Side-chain swaps in a minibinder against a Treponema DUF4325 protein

The target is a DUF4325 domain-containing protein from Treponema, and the sequence used here may be one domain of it.

Target sequence: MRGYNIMETLKIAECGNGYQYQGPRFDDLGPDSGEEFRDEYLIPWLKNNNNASELCVDFEGTVLFTPSFLEESFGGAIRKGFEIVRKIQFKNIPPDVKQQLAKYINKAKKQ

The binder has 82 residues and starts as: NSSSEEPAVFAKINEEFNEILEEAEDVLKNGDDSKKPEAADKIKELIKTLEDLIKEYEGDPEALRLLKAMARILKFIEKKLQ

Predicted structure:
């Protein structure tokens, strides 16, 4: 019997218009917001893949990263009860941005 | 993040953009009307800087798209601060 490794990848470039230029924190502040990405793409994806052995979010195609977008998307998902975010592997993200994102994830707590 | 020969200008503008954006978002979230004029002034100054950079970088489509994306976000936020 073969062992199965289930890697599920969310490619942000395939979500909505692709989030090439990350926007503000909240949806009412402008387009491509962290709130929109969290609620429309990230959380549904986490719900659909709660049994995956590995989760990956791929930032290929992203040109502008904003702290507001990143913290609201991933920190915000944790605040909504999605602790599994802490296990996400991130690809195609600059090392300094990846470190900052890890800080947001570490600090976020369930509300 | 850009790999262009002008990384210091874009690193500085990116840092300034993120700082001003977060500050304005805080003002709007907390409903602090007394801080709206200062946040709006900082946004107006940064938009002016971005518009000058857009003129300077007319021959660089990748830089223009980045600069225009930043300016677009700030203009949305500026309207909310009025």

The site comprises target residues Tyr21 to Arg25, Asp28 to Asp32 and Val63 to Ser68. It is mostly loop, with Asp28, Leu29, Pro67 and Ser68 in helices, and the binder meets it with helices 1 and 3. All structures and binding outcomes here come from computation, not measurement. Each design is made from and compared with the reference, the best design up to that point.

Design 1. I73F is expected to be a weaker binder than the starting design. On binder helix 3, Ile73 only grazes target Gln22, Gly23 and Leu64, whereas phenylalanine rests against Gly23 and Pro24. The closer contact brings no benefit, perhaps because a rigid, nonpolar ring suits this stretch of loop poorly. Ile73 stays.

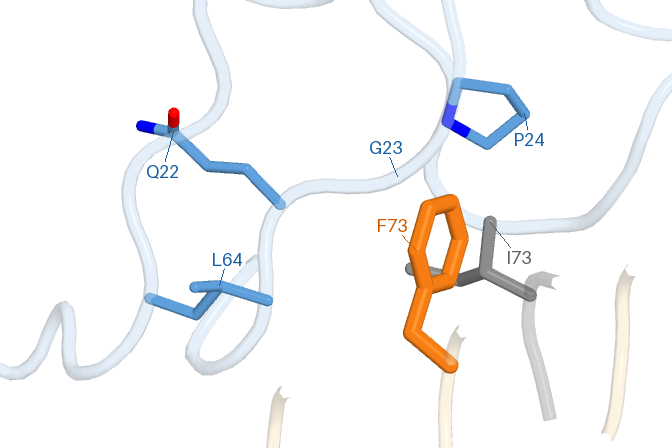
I73F beside target Gln22, Gly23, Pro24 and Leu64, with the old side chain gray, the new one orange and target residues blue. In every panel, a dashed line is a polar contact in that particular model; the description keeps to bonds found in a majority of the models.

Design 2. L28I/R65P/R72N scores far above the reference and replaces it. Binder residue 28, on helix 1, lies against target Leu29 before and after. On helix 3, Pro65 brushes target Tyr21 as the arginine did, while Asn72 gives up the salt bridge from Arg72 to target Asp32 and finds no lasting partner. These contacts do not explain the gain, and no single swap can be credited.

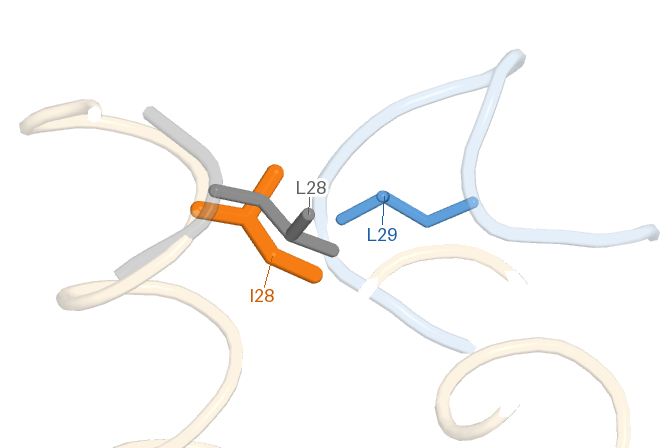
L28I next to target Leu29.

Design 3. F17W/K29E/A69G is expected to be a much weaker binder and is dropped. On binder helix 1, Trp17 presses on target Leu64 and Thr66, which phenylalanine only skimmed. Glu29, replacing an unengaged lysine, reaches target Phe26 but brings negative charge near Asp28. On helix 3, Gly69 loosens the alanine's contact with target Tyr21, and that ring trades binder Leu66 for Pro65. Charge repulsion and the missing methyl group are both plausible costs.

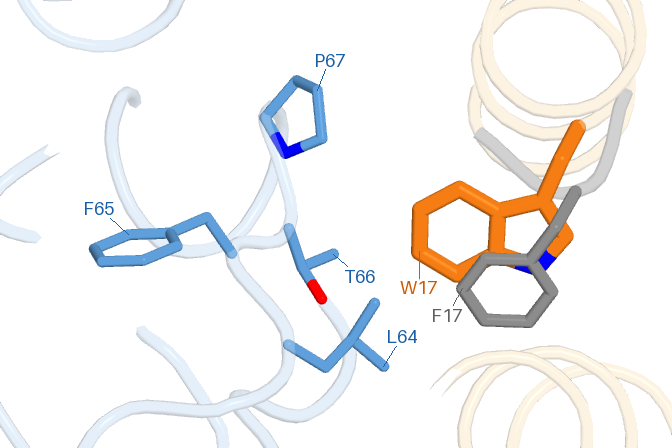
F17W with target Leu64, Phe65, Thr66 and Pro67.

Design 4. M70L scores below the reference, so methionine stays. Either side chain at this helix 3 position leans on target Leu64, although binder Glu22 loses touch with target Pro67 in the variant. The local contacts offer no clear reason for the decline.

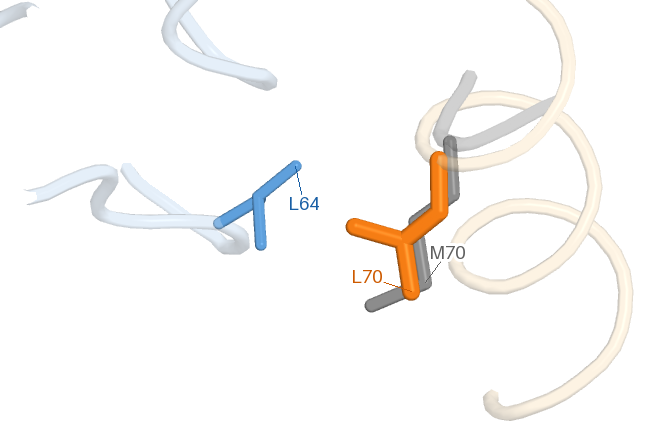
M70L against target Leu64.

Design 5. With E25Q, the design is expected to be a stronger binder and becomes the reference. Like the glutamate, Gln25 on binder helix 1 hydrogen-bonds to target Ser68 and the backbone of Arg25, and lies against Leu29. It adds contact with target Pro24 and gives up the salt bridge to Arg25, which binder Glu22 now makes. Binder Phe17 also settles on target Leu64, and binder Asn18 bonds to the backbone of Phe65. A neutral amide probably keeps the useful hydrogen bonds without holding a charge among nonpolar neighbors.

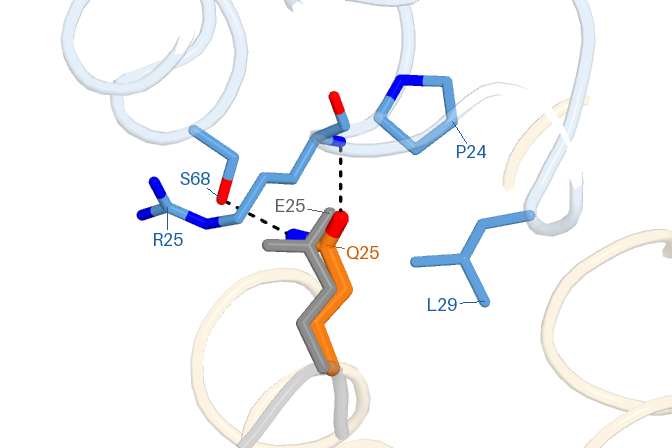
E25Q among target Pro24, Arg25, Leu29 and Ser68.

Design 6. A69D falls far below the reference and is discarded. The methyl group of binder Ala69 sits against target Tyr21, and with aspartate the binder can no longer be placed reliably. A larger, charged group is likely hard to accommodate against the aromatic ring.

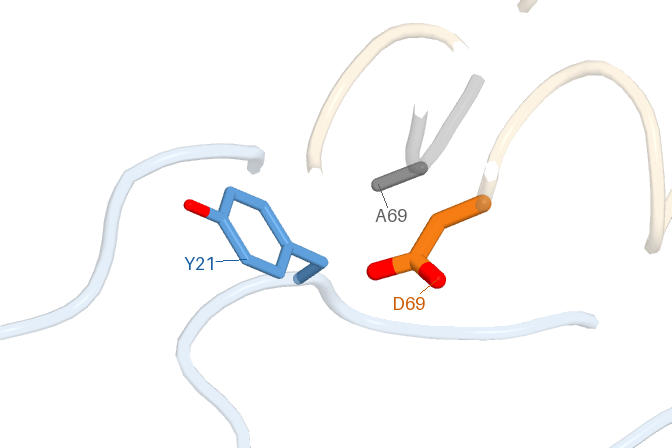
A69D beside target Tyr21.

Design 7. L66F/M70G/I77M is expected to be a far weaker binder, leaving the reference unchanged. All three swaps alter nonpolar contacts of binder helix 3: Leu66 with target Tyr21, Val63 and Leu64, Met70 with Leu64, and Ile77 with Leu29. The variant has no dependable docked position. Crowding by phenylalanine, or a gap and a looser helix from glycine, could be responsible.

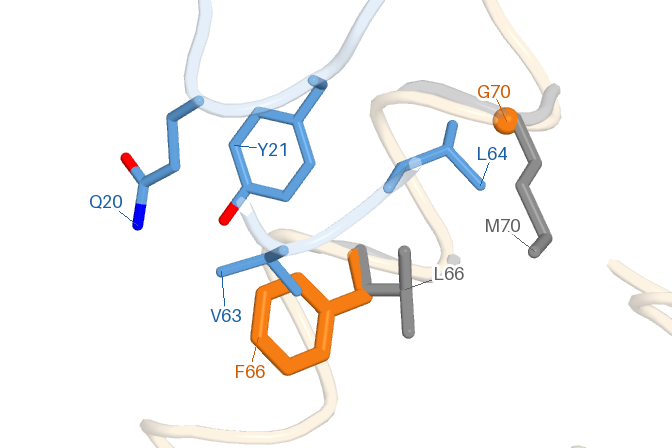
L66F and M70G, laid onto the earlier design's pose, with target Gln20, Tyr21, Val63 and Leu64.

Design 8. N18V scores far below the reference and is not kept. On binder helix 1, valine retains the asparagine's contact with target Pro67, but its side chain cannot hydrogen-bond to the backbone of Phe65. Binder Glu22 also loses its salt bridge, and target Leu64 exchanges binder Leu66 for Asn14. The missing backbone bond is a likely cause.

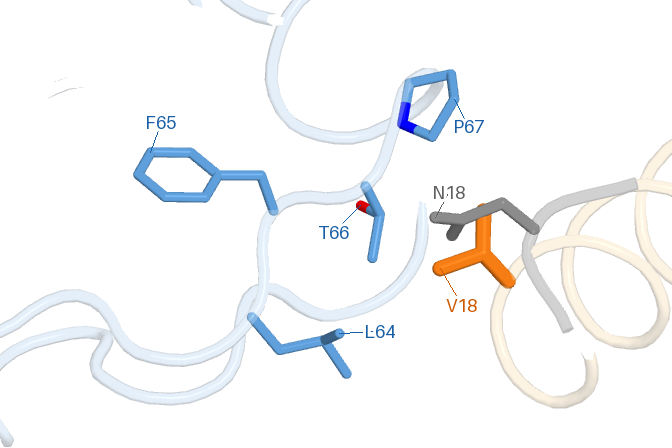
N18V with target Leu64, Phe65, Thr66 and Pro67.

Design 9. N18M is likewise expected to be a much weaker binder, so Asn18 remains. Methionine spreads across target Leu64, Thr66 and Pro67, yet the bond to target Phe65 and the salt bridge from binder Glu22 disappear again. Broader nonpolar contact apparently cannot replace a well-placed amide.

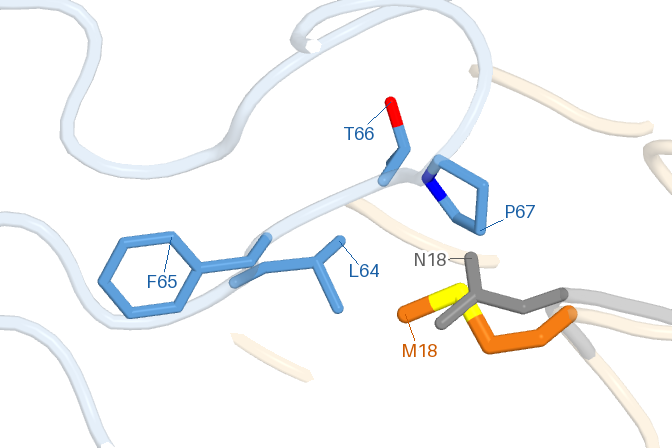
N18M with target Leu64, Phe65, Thr66 and Pro67.

Design 10. I73K scores above the reference and takes its place. Where binder Ile73 made only glancing contact, lysine runs along target Tyr21, Gln22 and Gly23, hydrogen-bonds to the Tyr21 backbone and forms a salt bridge with Asp32. This seems to outweigh the loss of binder Glu22's salt bridge and of binder Ile77's contact with target Leu29. Unlike the phenylalanine of design 1, lysine offers both a flexible stem to follow the loop and a charged tip for its polar groups.

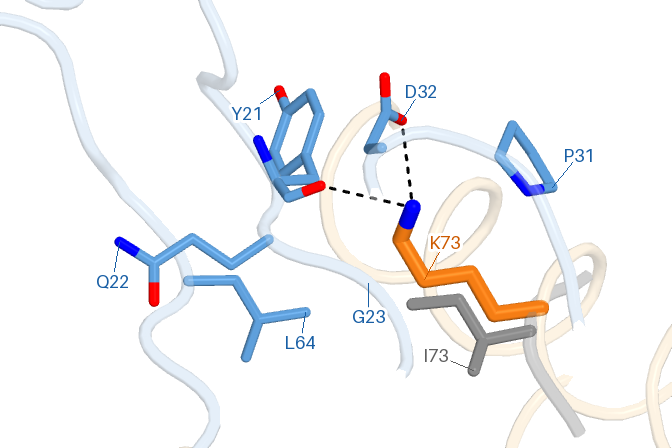
I73K among target Tyr21, Gln22, Gly23, Pro31, Asp32 and Leu64.

Design 11. K29I/M70L/F76H scores about level with the reference, which stands. Binder Ile29 reaches target Phe26, where lysine had no steady partner, and Leu70 keeps the methionine's contact with target Leu64. His76, on helix 3, covers target Gly30 and Pro31 but lacks the phenylalanine's contact with Leu29. Binder Asn14, Glu22 and Ile77 gain contacts while Leu66 loses target Val63 and Leu64, so gains and losses may cancel.

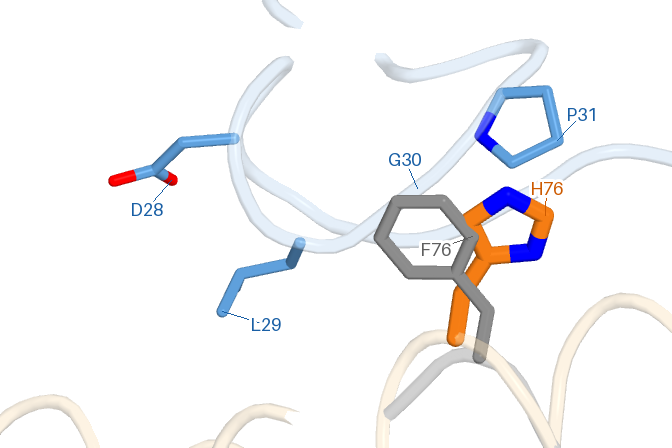
F76H over target Asp28, Leu29, Gly30 and Pro31.

Design 12. Q25R is expected to be a far weaker binder and is set aside. Binder Gln25 fits among target Pro24, Arg25, Leu29 and Ser68, whereas the arginine variant yields no trustworthy complex. The longer side chain may not fit, and it would bring positive charge close to target Arg25.

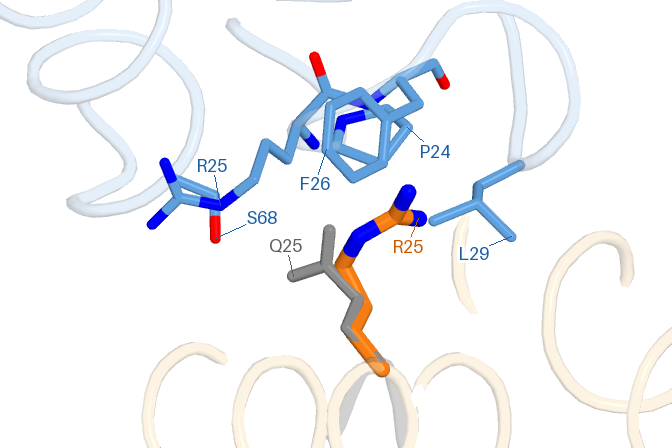
Q25R, laid onto the earlier design's pose, with target Pro24, Arg25, Phe26, Leu29 and Ser68.

Design 13. M70L, now in the Lys73 background, scores about the same as the reference and is not adopted. Leucine again meets target Leu64. Binder Asn14, Asn18 and Leu21 pick up contacts, while Leu66 loses target Leu64 and Lys73 loses target Gln22. Compared with design 4, this suggests that the cost of leucine depends on its surroundings.

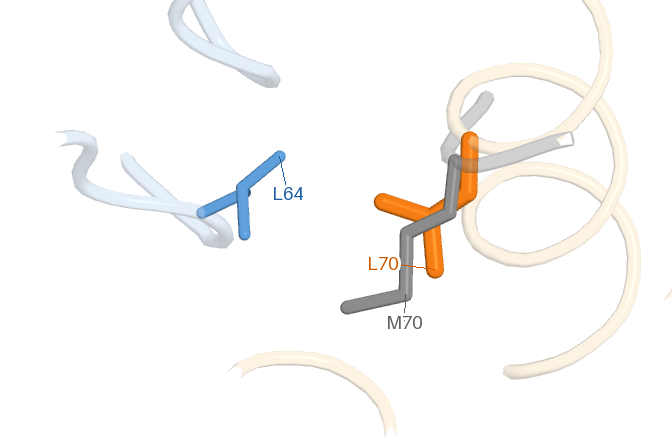
M70L against target Leu64.

Design 14. N1D/A69L/F76L lands far below the reference and is dropped. Binder Asn1 lies in a loop with no stable target contact, but Ala69 meets target Tyr21, and Phe76 covers target Leu29, Gly30 and Pro31. The variant's placement is uncertain. Extra bulk at 69 would be consistent with design 6, though losing the ring at 76 may matter too.

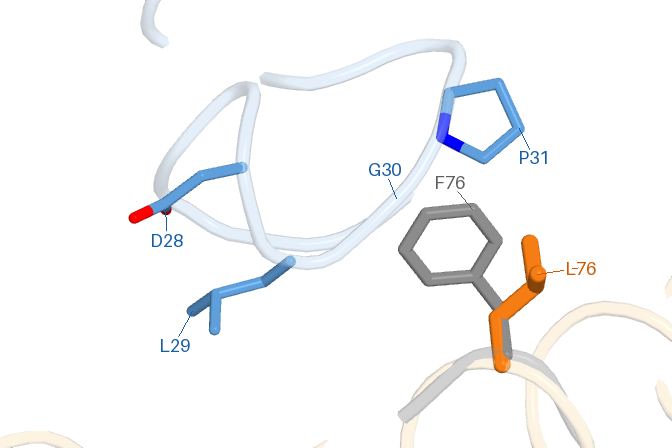
F76L, laid onto the earlier design's pose, with target Asp28, Leu29, Gly30 and Pro31.

Design 15. F76H alone leaves predicted binding essentially unchanged, and phenylalanine is retained. Histidine lets go of target Leu29 but still lies over Gly30 and Pro31. A flat ring on this glycine-proline surface may be enough, even a smaller and more polar one.

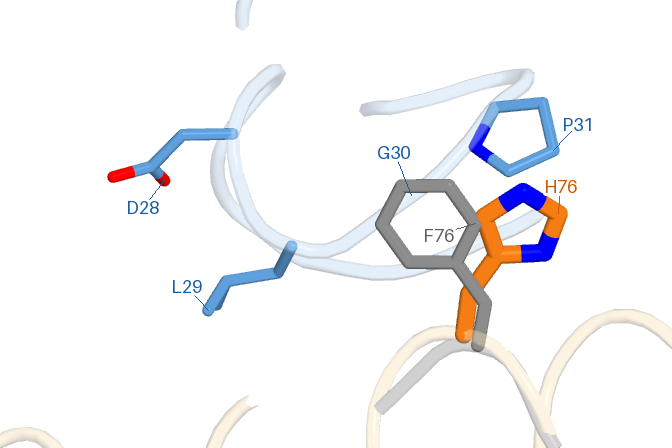
F76H over target Asp28, Leu29, Gly30 and Pro31.

Design 16. N18S/L21A/F76E is expected to be a much weaker binder and is not carried forward. It shortens binder Asn18, which bonded to target Phe65, and trims binder Leu21, which lightly touched target Gly23, Pro24 and Thr66. It also replaces the ring at 76 with an acid near target Asp28. No reliable binding arrangement emerges, and the swaps' separate effects are unknown.

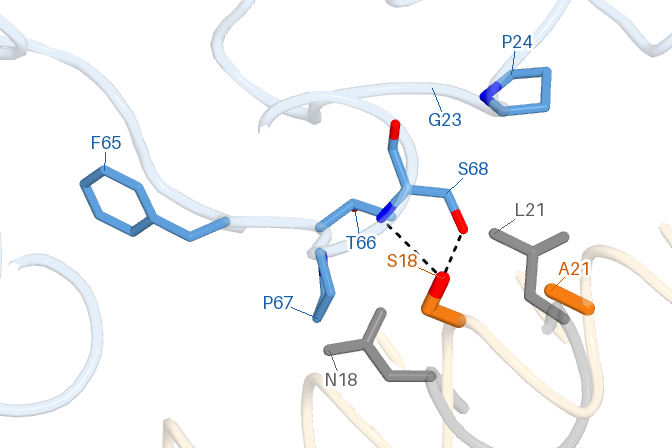
N18S and L21A with target Gly23, Pro24, Phe65, Thr66, Pro67 and Ser68.

Design 17. L21F scores on a par with the reference, so leucine stays. On binder helix 1, phenylalanine firms up the leucine's faint contacts with target Gly23, Pro24 and Thr66. Binder Glu22 gains contact with target Pro67 and Ser68, and binder Lys73 trades target Gln22 for Leu64. There seems to be room for a ring, but no net reward.

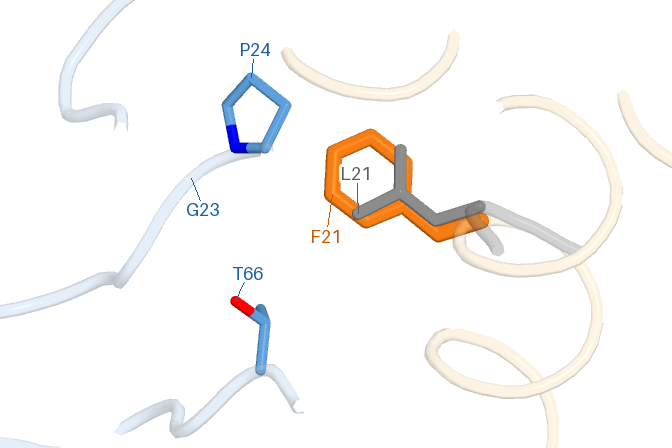
L21F with target Gly23, Pro24 and Thr66.

The best overall is design 10, carrying E25Q/L28I/R65P/R72N/I73K. It is expected to be a far stronger binder than the starting design, and its interface is predicted with confidence.

Final sequence: NSSSEEPAVFAKINEEFNEILEEAQDVIKNGDDSKKPEAADKIKELIKTLEDLIKEYEGDPEALPLLKAMANKLKFIEKKLQ

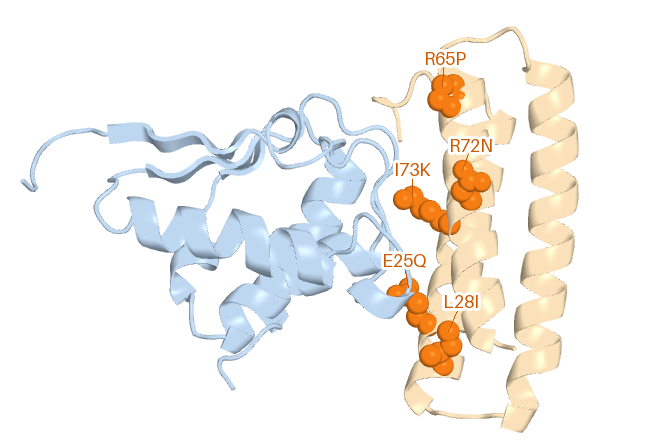
The final complex, with the target pale blue, the binder pale orange and side chains that differ from the start as orange spheres.

The predictions favor a binder that pairs polar side chains with this target's backbone. Binder Asn18 bonds to target Phe65, Gln25 to target Arg25 and Ser68, and Lys73 to target Tyr21 and the carboxylate of Asp32. Binder Glu22 and Lys80 add hydrogen bonds to target Ser68 and Asp28, respectively, though neither is varied.

Around these, the modelled interface rests on close-fitting nonpolar groups: binder Phe17, Leu66 and Met70 on target Leu64, a small Ala69 on Tyr21, Ile28 on Leu29, and a ring at 76, phenylalanine or histidine, over Gly30 and Pro31. Ile28, Pro65 and Asn72 are supported only as a set. The predictions argue against valine or methionine at binder position 18, a charge at 25 (especially arginine), aspartate at 69 and phenylalanine at 73. Added bulk alone brings no predicted gain.